# Side-chain swaps in a minibinder against a Sphingomonas HepT-like protein

Target, a HepT-like ribonuclease domain-containing protein from Sphingomonas: MTRQQSVERALAMIAGPLARLHESVTEDANLFPLSANSFDRQSRKALDAFLQRFQQVYDILARKVMPAMHLFLTADVRPRSFRDTLDAFERLELIDSADRWEELNELRNRLIHEYALDDLTRAHELNAAFAAAPMITAAAERFAHIIAAKDFDDLGAETQK

Starting binder, 73 residues: MKEEIAKLIDEIFEEMDKDAKEHDIDTEAFIDAFTLDLIYGDADDYEFDDEAGDIFKEYKKRFKEVFDIQEKL

Structure prediction before any mutation:
Amino acid sequence: MTRQQSVERALAMIAGPLARLHESVTEDANLFPLSANSFDRQSRKALDAFLQRFQQVYDILARKVMPAMHLFLTADVRPRSFRDTLDAFERLELIDSADRWEELNELRNRLIHEYALDDLTRAHELNAAFAAAPMITAAAERFAHIIAAKDFDDLGAETQK
Amino acid sequence: MKEEIAKLIDEIFEEMDKDAKEHDIDTEAFIDAFTLDLIYGDADDYEFDDEAGDIFKEYKKRFKEVFDIQEKL
């Protein structure tokens, strides 16, 4: 498995989860914005699905796709932090803002414990996650597009046509 | 240069993939854990059995050699 094949596998892995996240965002948009009163039984089922899909997509993107992309694009094996990867991606114009992505990472970390939040705080955090879904989707699509474009380069034998 | 480093990395990845398969290791999980550790320096969340752990450590040494070459370039 080459670096490029590793990236391609990670991008293939996110496709199904991303589609399911999109279903939640599309089908349950009417629940948002949430308030402290938004957590009746039926809404909780939909929101639990959204949260699970959001976390799965984010984790695949941040912990599988981005490290593989960074290694592929830079061929640099120096130890880095997640923030350093975000800074490199911003400089390469793969993401718009390292600061926004770091905020998203903090949001994801707080949502690991969402069951311990009061309903007002939980509503705020889930509203932020819902608002961030387009940014996650756009990044995943941009990364897939860049890798597909590398397959069409005139580099020939080193890449799949 | 960068192209030679990229080729060396790809060769080591192919060897690592082959070794993992020969030892009946979950290759996808192994490669993901290794890449995460290599780039983020965050190895401590992955638990491998002794055999997979030994292979992981062997390839970390191999990549340390690549890093030393990069520092000289």

The site comprised the target's N-terminus, its helical stretch from Ala62 to Leu73, and the following loop through to Phe82 and Thr85. It combined nonpolar side chains (Pro67, Leu71, Val77) with basic ones (Arg3, Arg9, Arg63, Lys64, Arg78), and all three binder helices touched it.

All structures and binding outcomes described here came from prediction, not experiment. Each round modified the template, meaning the best design so far, and was compared with it.

## Round 1: F13L

F13L performed on a par with the template in silico and was not kept. In helix 1, Phe13 had rested against target Leu71, whereas the smaller leucine met target Arg3. Binder Asp17 also lost touch with target Met1.

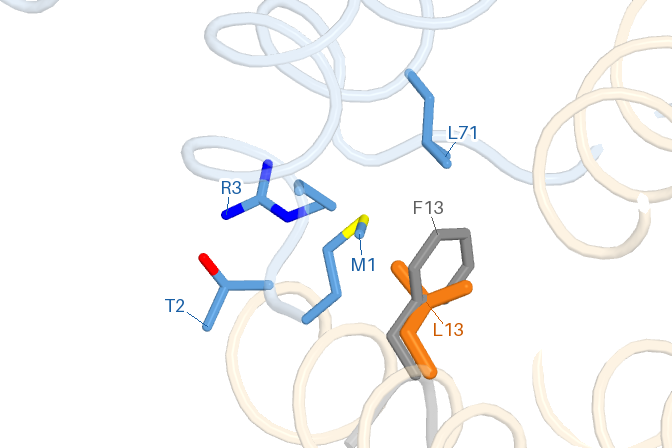
F13L near target Arg3 and Leu71, with the old side chain gray, the new one orange and target residues blue. Each close-up shows one of several predicted models, with close polar atoms joined by dashes; only those that persist from model to model count as bonds in the text.

## Round 2: I39V

The calculation favored I39V, which became the template. In helix 2, valine retained isoleucine's packing against target Pro67 and His70, but gave up Leu71 and a backbone hydrogen bond with Arg80. Binder Gln70 gained a hydrogen bond to target Asp76. The shorter side chain may have let the binder settle more comfortably.

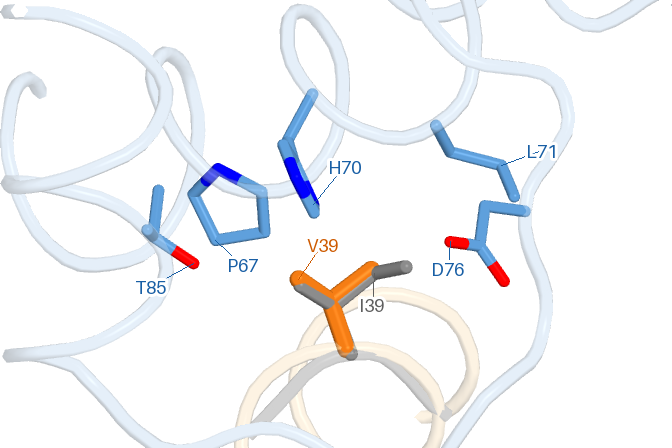
I39V with target Pro67, His70 and Leu71.

## Round 3: E28Q+D32S+F67M

E28Q+D32S+F67M underperformed in silico and was dropped. Neutralizing two helix 2 acids removed their salt bridges to target Arg9 and Lys64, although Gln28 hydrogen-bonded to the Arg9 backbone. In helix 3, Met67 lacked phenylalanine's contact with target Pro79. Lost charge pairing was a plausible cause, but was not tested separately.

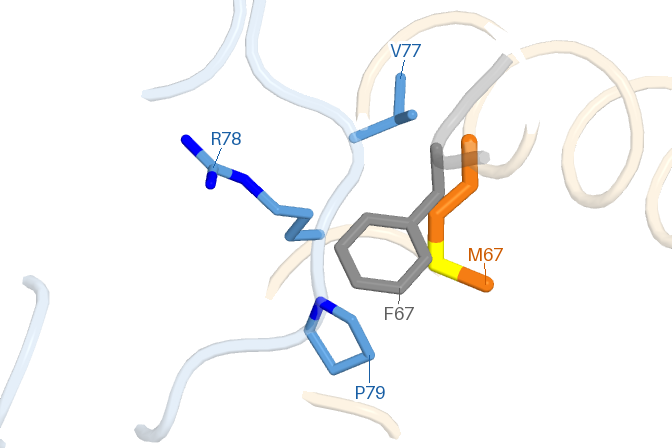
F67M with target Val77, Arg78 and Pro79.

## Round 4: T35M+V39S+G41W+V66L

This combination was disfavored by the calculation, and the template stood. Binder Met35 traded target Pro67 for Leu71, polar Ser39 lost target His70, and Leu66 only grazed target Val77. Trp41, in a binder loop, reached target Pro79, apparently without offsetting the thinner packing elsewhere.

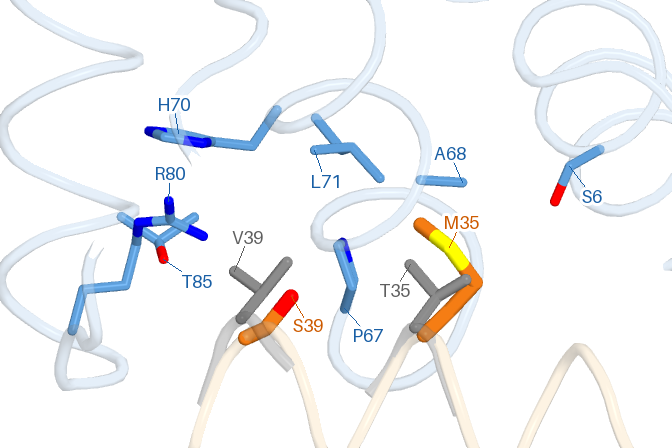
V39S and T35M with target Pro67, Ala68, His70 and Leu71.

## Round 5: E28D+D44G+F67E

E28D+D44G+F67E outperformed the template in silico and replaced it. Binder Asp28 preserved the salt bridge to target Arg9, and loop residue Gly44 just brushed target Arg63. Glu67 lost phenylalanine's contact with target Val77 but stayed against Arg78 and Pro79. An acid may have suited that arginine's surroundings, although no salt bridge appeared and no swap could be credited alone.

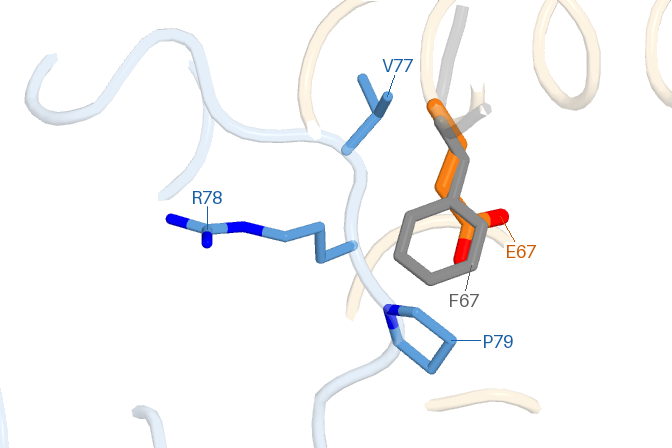
F67E beside target Val77, Arg78 and Pro79.

## Round 6: H23N

The calculation was essentially indifferent to H23N, which was not adopted. Neither histidine nor asparagine at this helix 1 position made steady contact with the target, consistent with the neutral outcome.

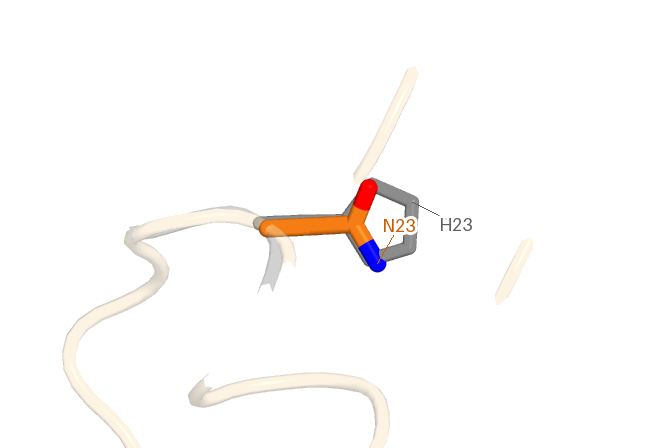
H23N, with no target residue close enough to be drawn.

## Round 7: K2M+V39Y+Y40W

K2M+V39Y+Y40W underperformed by a wide margin in silico and was discarded. Binder Met2 packed against target Thr74 and Ala75, and Tyr39 added hydrogen bonds to the target backbone at Asp76 and Ser81. However, Trp40 lost tyrosine's hydrogen bond to target Ala62 and its packing on Pro67 and Thr85. Binder Asp10 also lost its hydrogen bond to target Arg3, suggesting that the enlarged neighbors at 39 and 40 had displaced the binder.

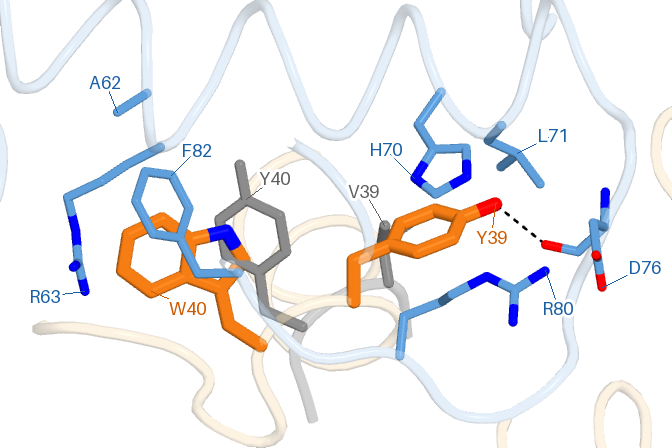
V39Y and Y40W with target Ala62, His70, Asp76 and Phe82.

## Round 8: Y40F

Y40F was disfavored by the calculation and set aside. The helix 2 ring still packed against target Pro67, Phe82 and Thr85, but without a hydroxyl it no longer hydrogen-bonded to the Ala62 backbone. This single swap implied that the hydroxyl contributed to predicted binding.

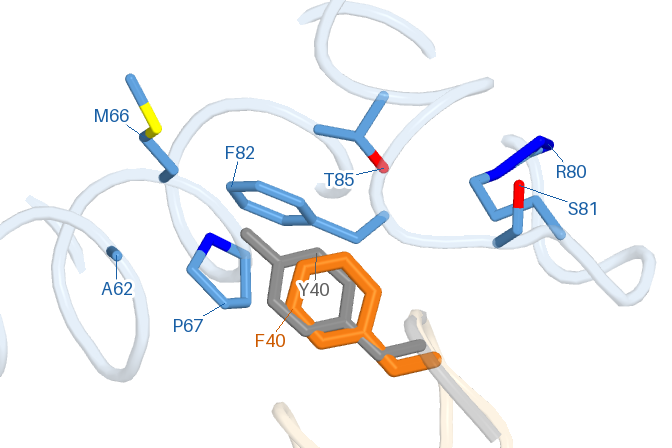
Y40F with target Ala62, Pro67, Phe82 and Thr85.

## Round 9: Y40W

On its own, Y40W underperformed in silico, so tyrosine stayed. The indole packed broadly, including against target Arg63, and hydrogen-bonded to Thr85 instead of Ala62. Binder Val39 lost target His70, while helix 1 gained contacts with the target's N-terminus. The larger ring seemed to fit only by shifting its surroundings.

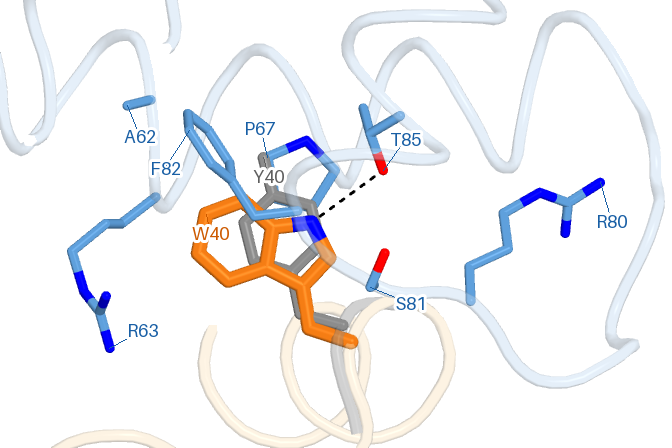
Y40W with target Ala62, Arg63, Phe82 and Thr85.

## Round 10: A6G+L38R+Q70L

The calculation strongly disfavored A6G+L38R+Q70L, leaving the template unchanged. Binder Arg38 hydrogen-bonded to the target Val77 backbone but gave up leucine's nonpolar packing on Leu71 and Val77. Binder Leu70 could not reproduce glutamine's hydrogen bonds to the target backbone at Ala75 and Val77. Gly6 remained peripheral, though glycine may have weakened helix 1.

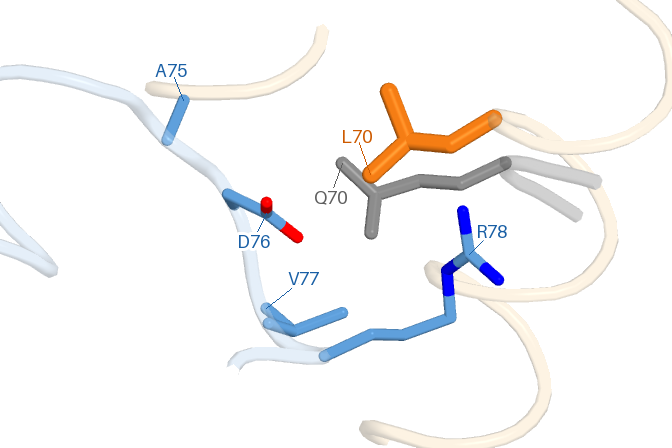
Q70L beside target Ala75, Asp76 and Val77.

## Round 11: G44D+E51K+E67K

These swaps underperformed severely in silico and were rejected. No reliable binding arrangement emerged, so new contacts could not be assessed. In the template, binder Glu51 had no steady target partner, while Glu67 lay against target Arg78. Lysine there might have been repelled, but that remained conjecture.

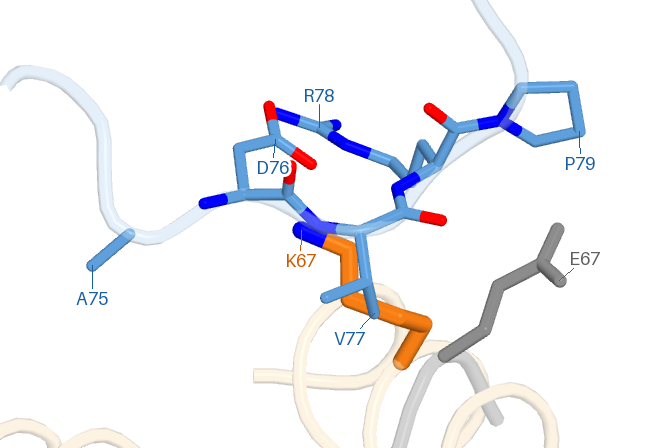
E67K laid onto the earlier design's pose, near target Arg78 and Pro79.

## Round 12: D10E+D32N+F63E+E67V

The set was heavily disfavored by the calculation and not retained. Binder Glu10 kept aspartate's interactions with target Arg3, but neutral Asn32 lost the salt bridges to target Arg9 and Lys64. In helix 3, charged Glu63 abandoned phenylalanine's packing on target Val77, and Val67 left Arg78 and Pro79. Binder Ile9 and Phe13 also lost nonpolar contacts, so the damage appeared widespread.

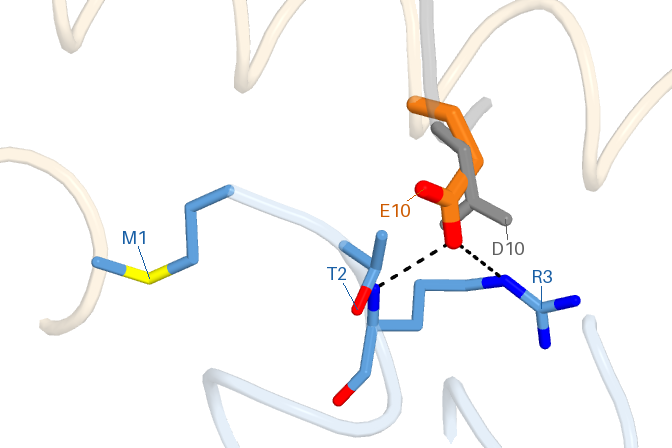
D10E with target Met1, Thr2 and Arg3.

## Round 13: A6M+L36F+F63Y

In silico, A6M+L36F+F63Y greatly underperformed the template, which was retained. The complex could not be modelled with confidence. Each swap enlarged a binder residue close to the target: Ala6 near Arg3 and Ala75, Leu36 against Arg63, and Phe63 against Val77. Crowding was a possible but unconfirmed explanation.

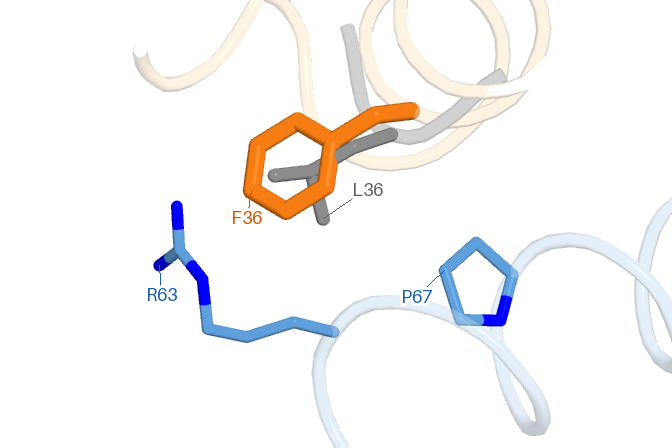
L36F with target Arg63 and Pro67.

## Round 14: D10R+F63L+E67Q+Q70W

This variant was sharply disfavored by the calculation and went no further. Its placement on the target was uncertain. Binder Arg10 put a positive charge where aspartate had paired with target Arg3. The helix 3 swaps altered residues that had packed on target Val77, Arg78 and Pro79 or hydrogen-bonded to that loop, so no single cause could be identified.

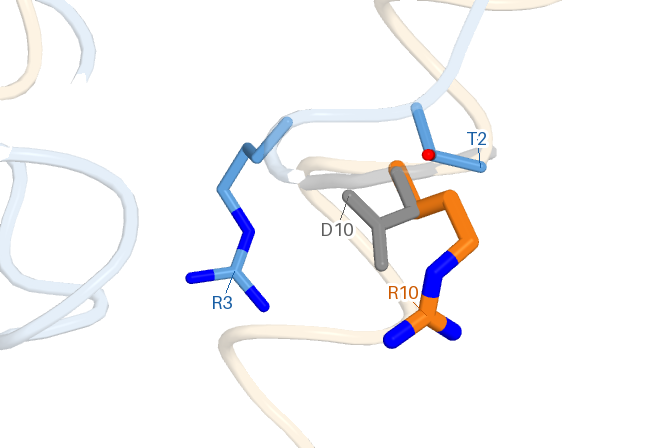
D10R laid onto the earlier design's pose, near target Thr2 and Arg3.

## Round 15: F34L+L36Q+Y40W+E67K

F34L+L36Q+Y40W+E67K markedly underperformed in silico and was not carried forward. Binder position 34 stayed out of the interface, and Gln36 still met target Arg63. Trp40 hydrogen-bonded to target Ala62 this time, but lost Pro67 and Thr85. Lys67 packed on target Val77, Arg78 and Pro79, bringing like charges together. Either of these last two swaps may have contributed.

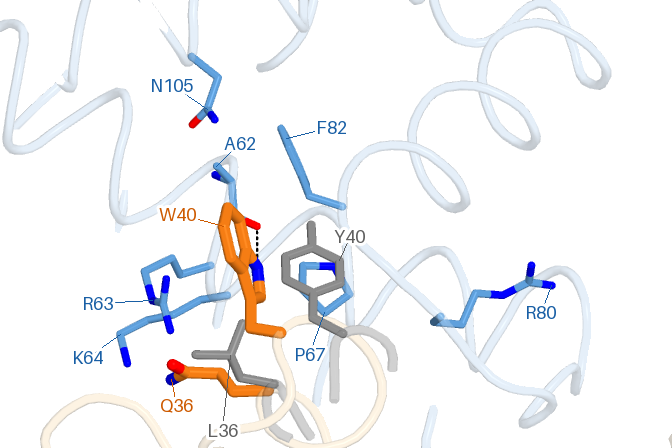
Y40W and L36Q with target Ala62, Arg63, Pro67 and Phe82.

## Round 16: F13L+E14L+T35I+Y59F

The calculation favored F13L+E14L+T35I+Y59F, and it became the template. Binder Leu14 packed on target Met1 and Thr2, which glutamate had only skimmed. Ile35 held target Pro67 and exchanged Ala68 for Leu71, the residue that Leu13 left for Arg3. Binder position 59 made no steady target contact. F13L alone had been neutral, so added nonpolar packing from positions 14 and 35 was a plausible, though unisolated, source of the gain.

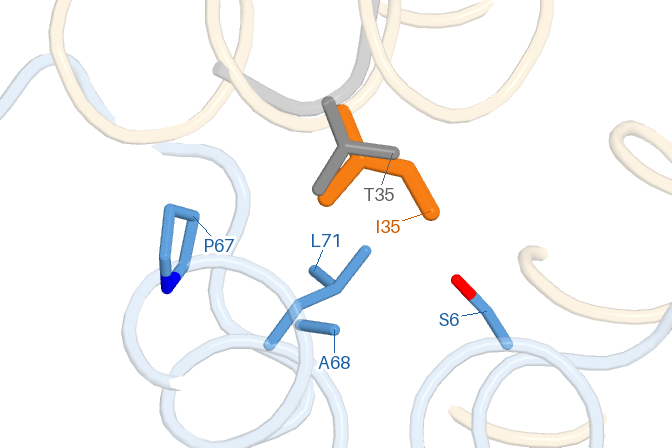
T35I with target Pro67, Ala68 and Leu71.

## The final design

The best design carried F13L+E14L+E28D+T35I+I39V+D44G+Y59F+F67E. It far outperformed the starting binder in silico, and its interface was predicted with confidence.

Final sequence: MKEEIAKLIDEILLEMDKDAKEHDIDTDAFIDAFILDLVYGDAGDYEFDDEAGDIFKEFKKRFKEVEDIQEKL

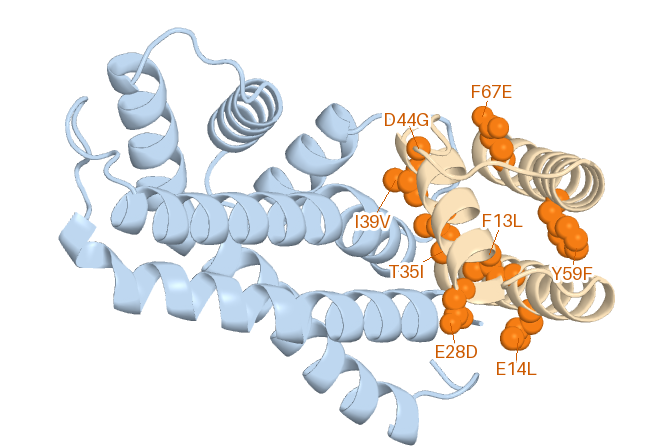
The final complex, with the target pale blue, the binder pale orange and side chains differing from the start as orange spheres.

## What the predictions favored

The predictions favored a nonpolar center, with binder Ile9, Ile35, Leu38, Val39, Phe63 and Val66 covering target Pro67, His70, Leu71 and Val77. Single swaps gave the clearest preferences: valine over isoleucine at 39, and tyrosine over phenylalanine or tryptophan at 40, where it combined ring packing with a hydrogen bond to target Ala62.

Combined swaps suggested the surrounding pattern: binder acids at 10, 28 and 32 facing target Arg3, Arg9 and Lys64, Glu67 beside target Arg78, Leu14 against the target's N-terminus, and Gln70 hydrogen-bonding to the target loop backbone.

The calculation disfavored combinations that neutralized or reversed those acids, put charge at binder position 38 or 63, or added bulk at 36 or 39. Extra contacts from a larger side chain did not reliably improve predicted binding.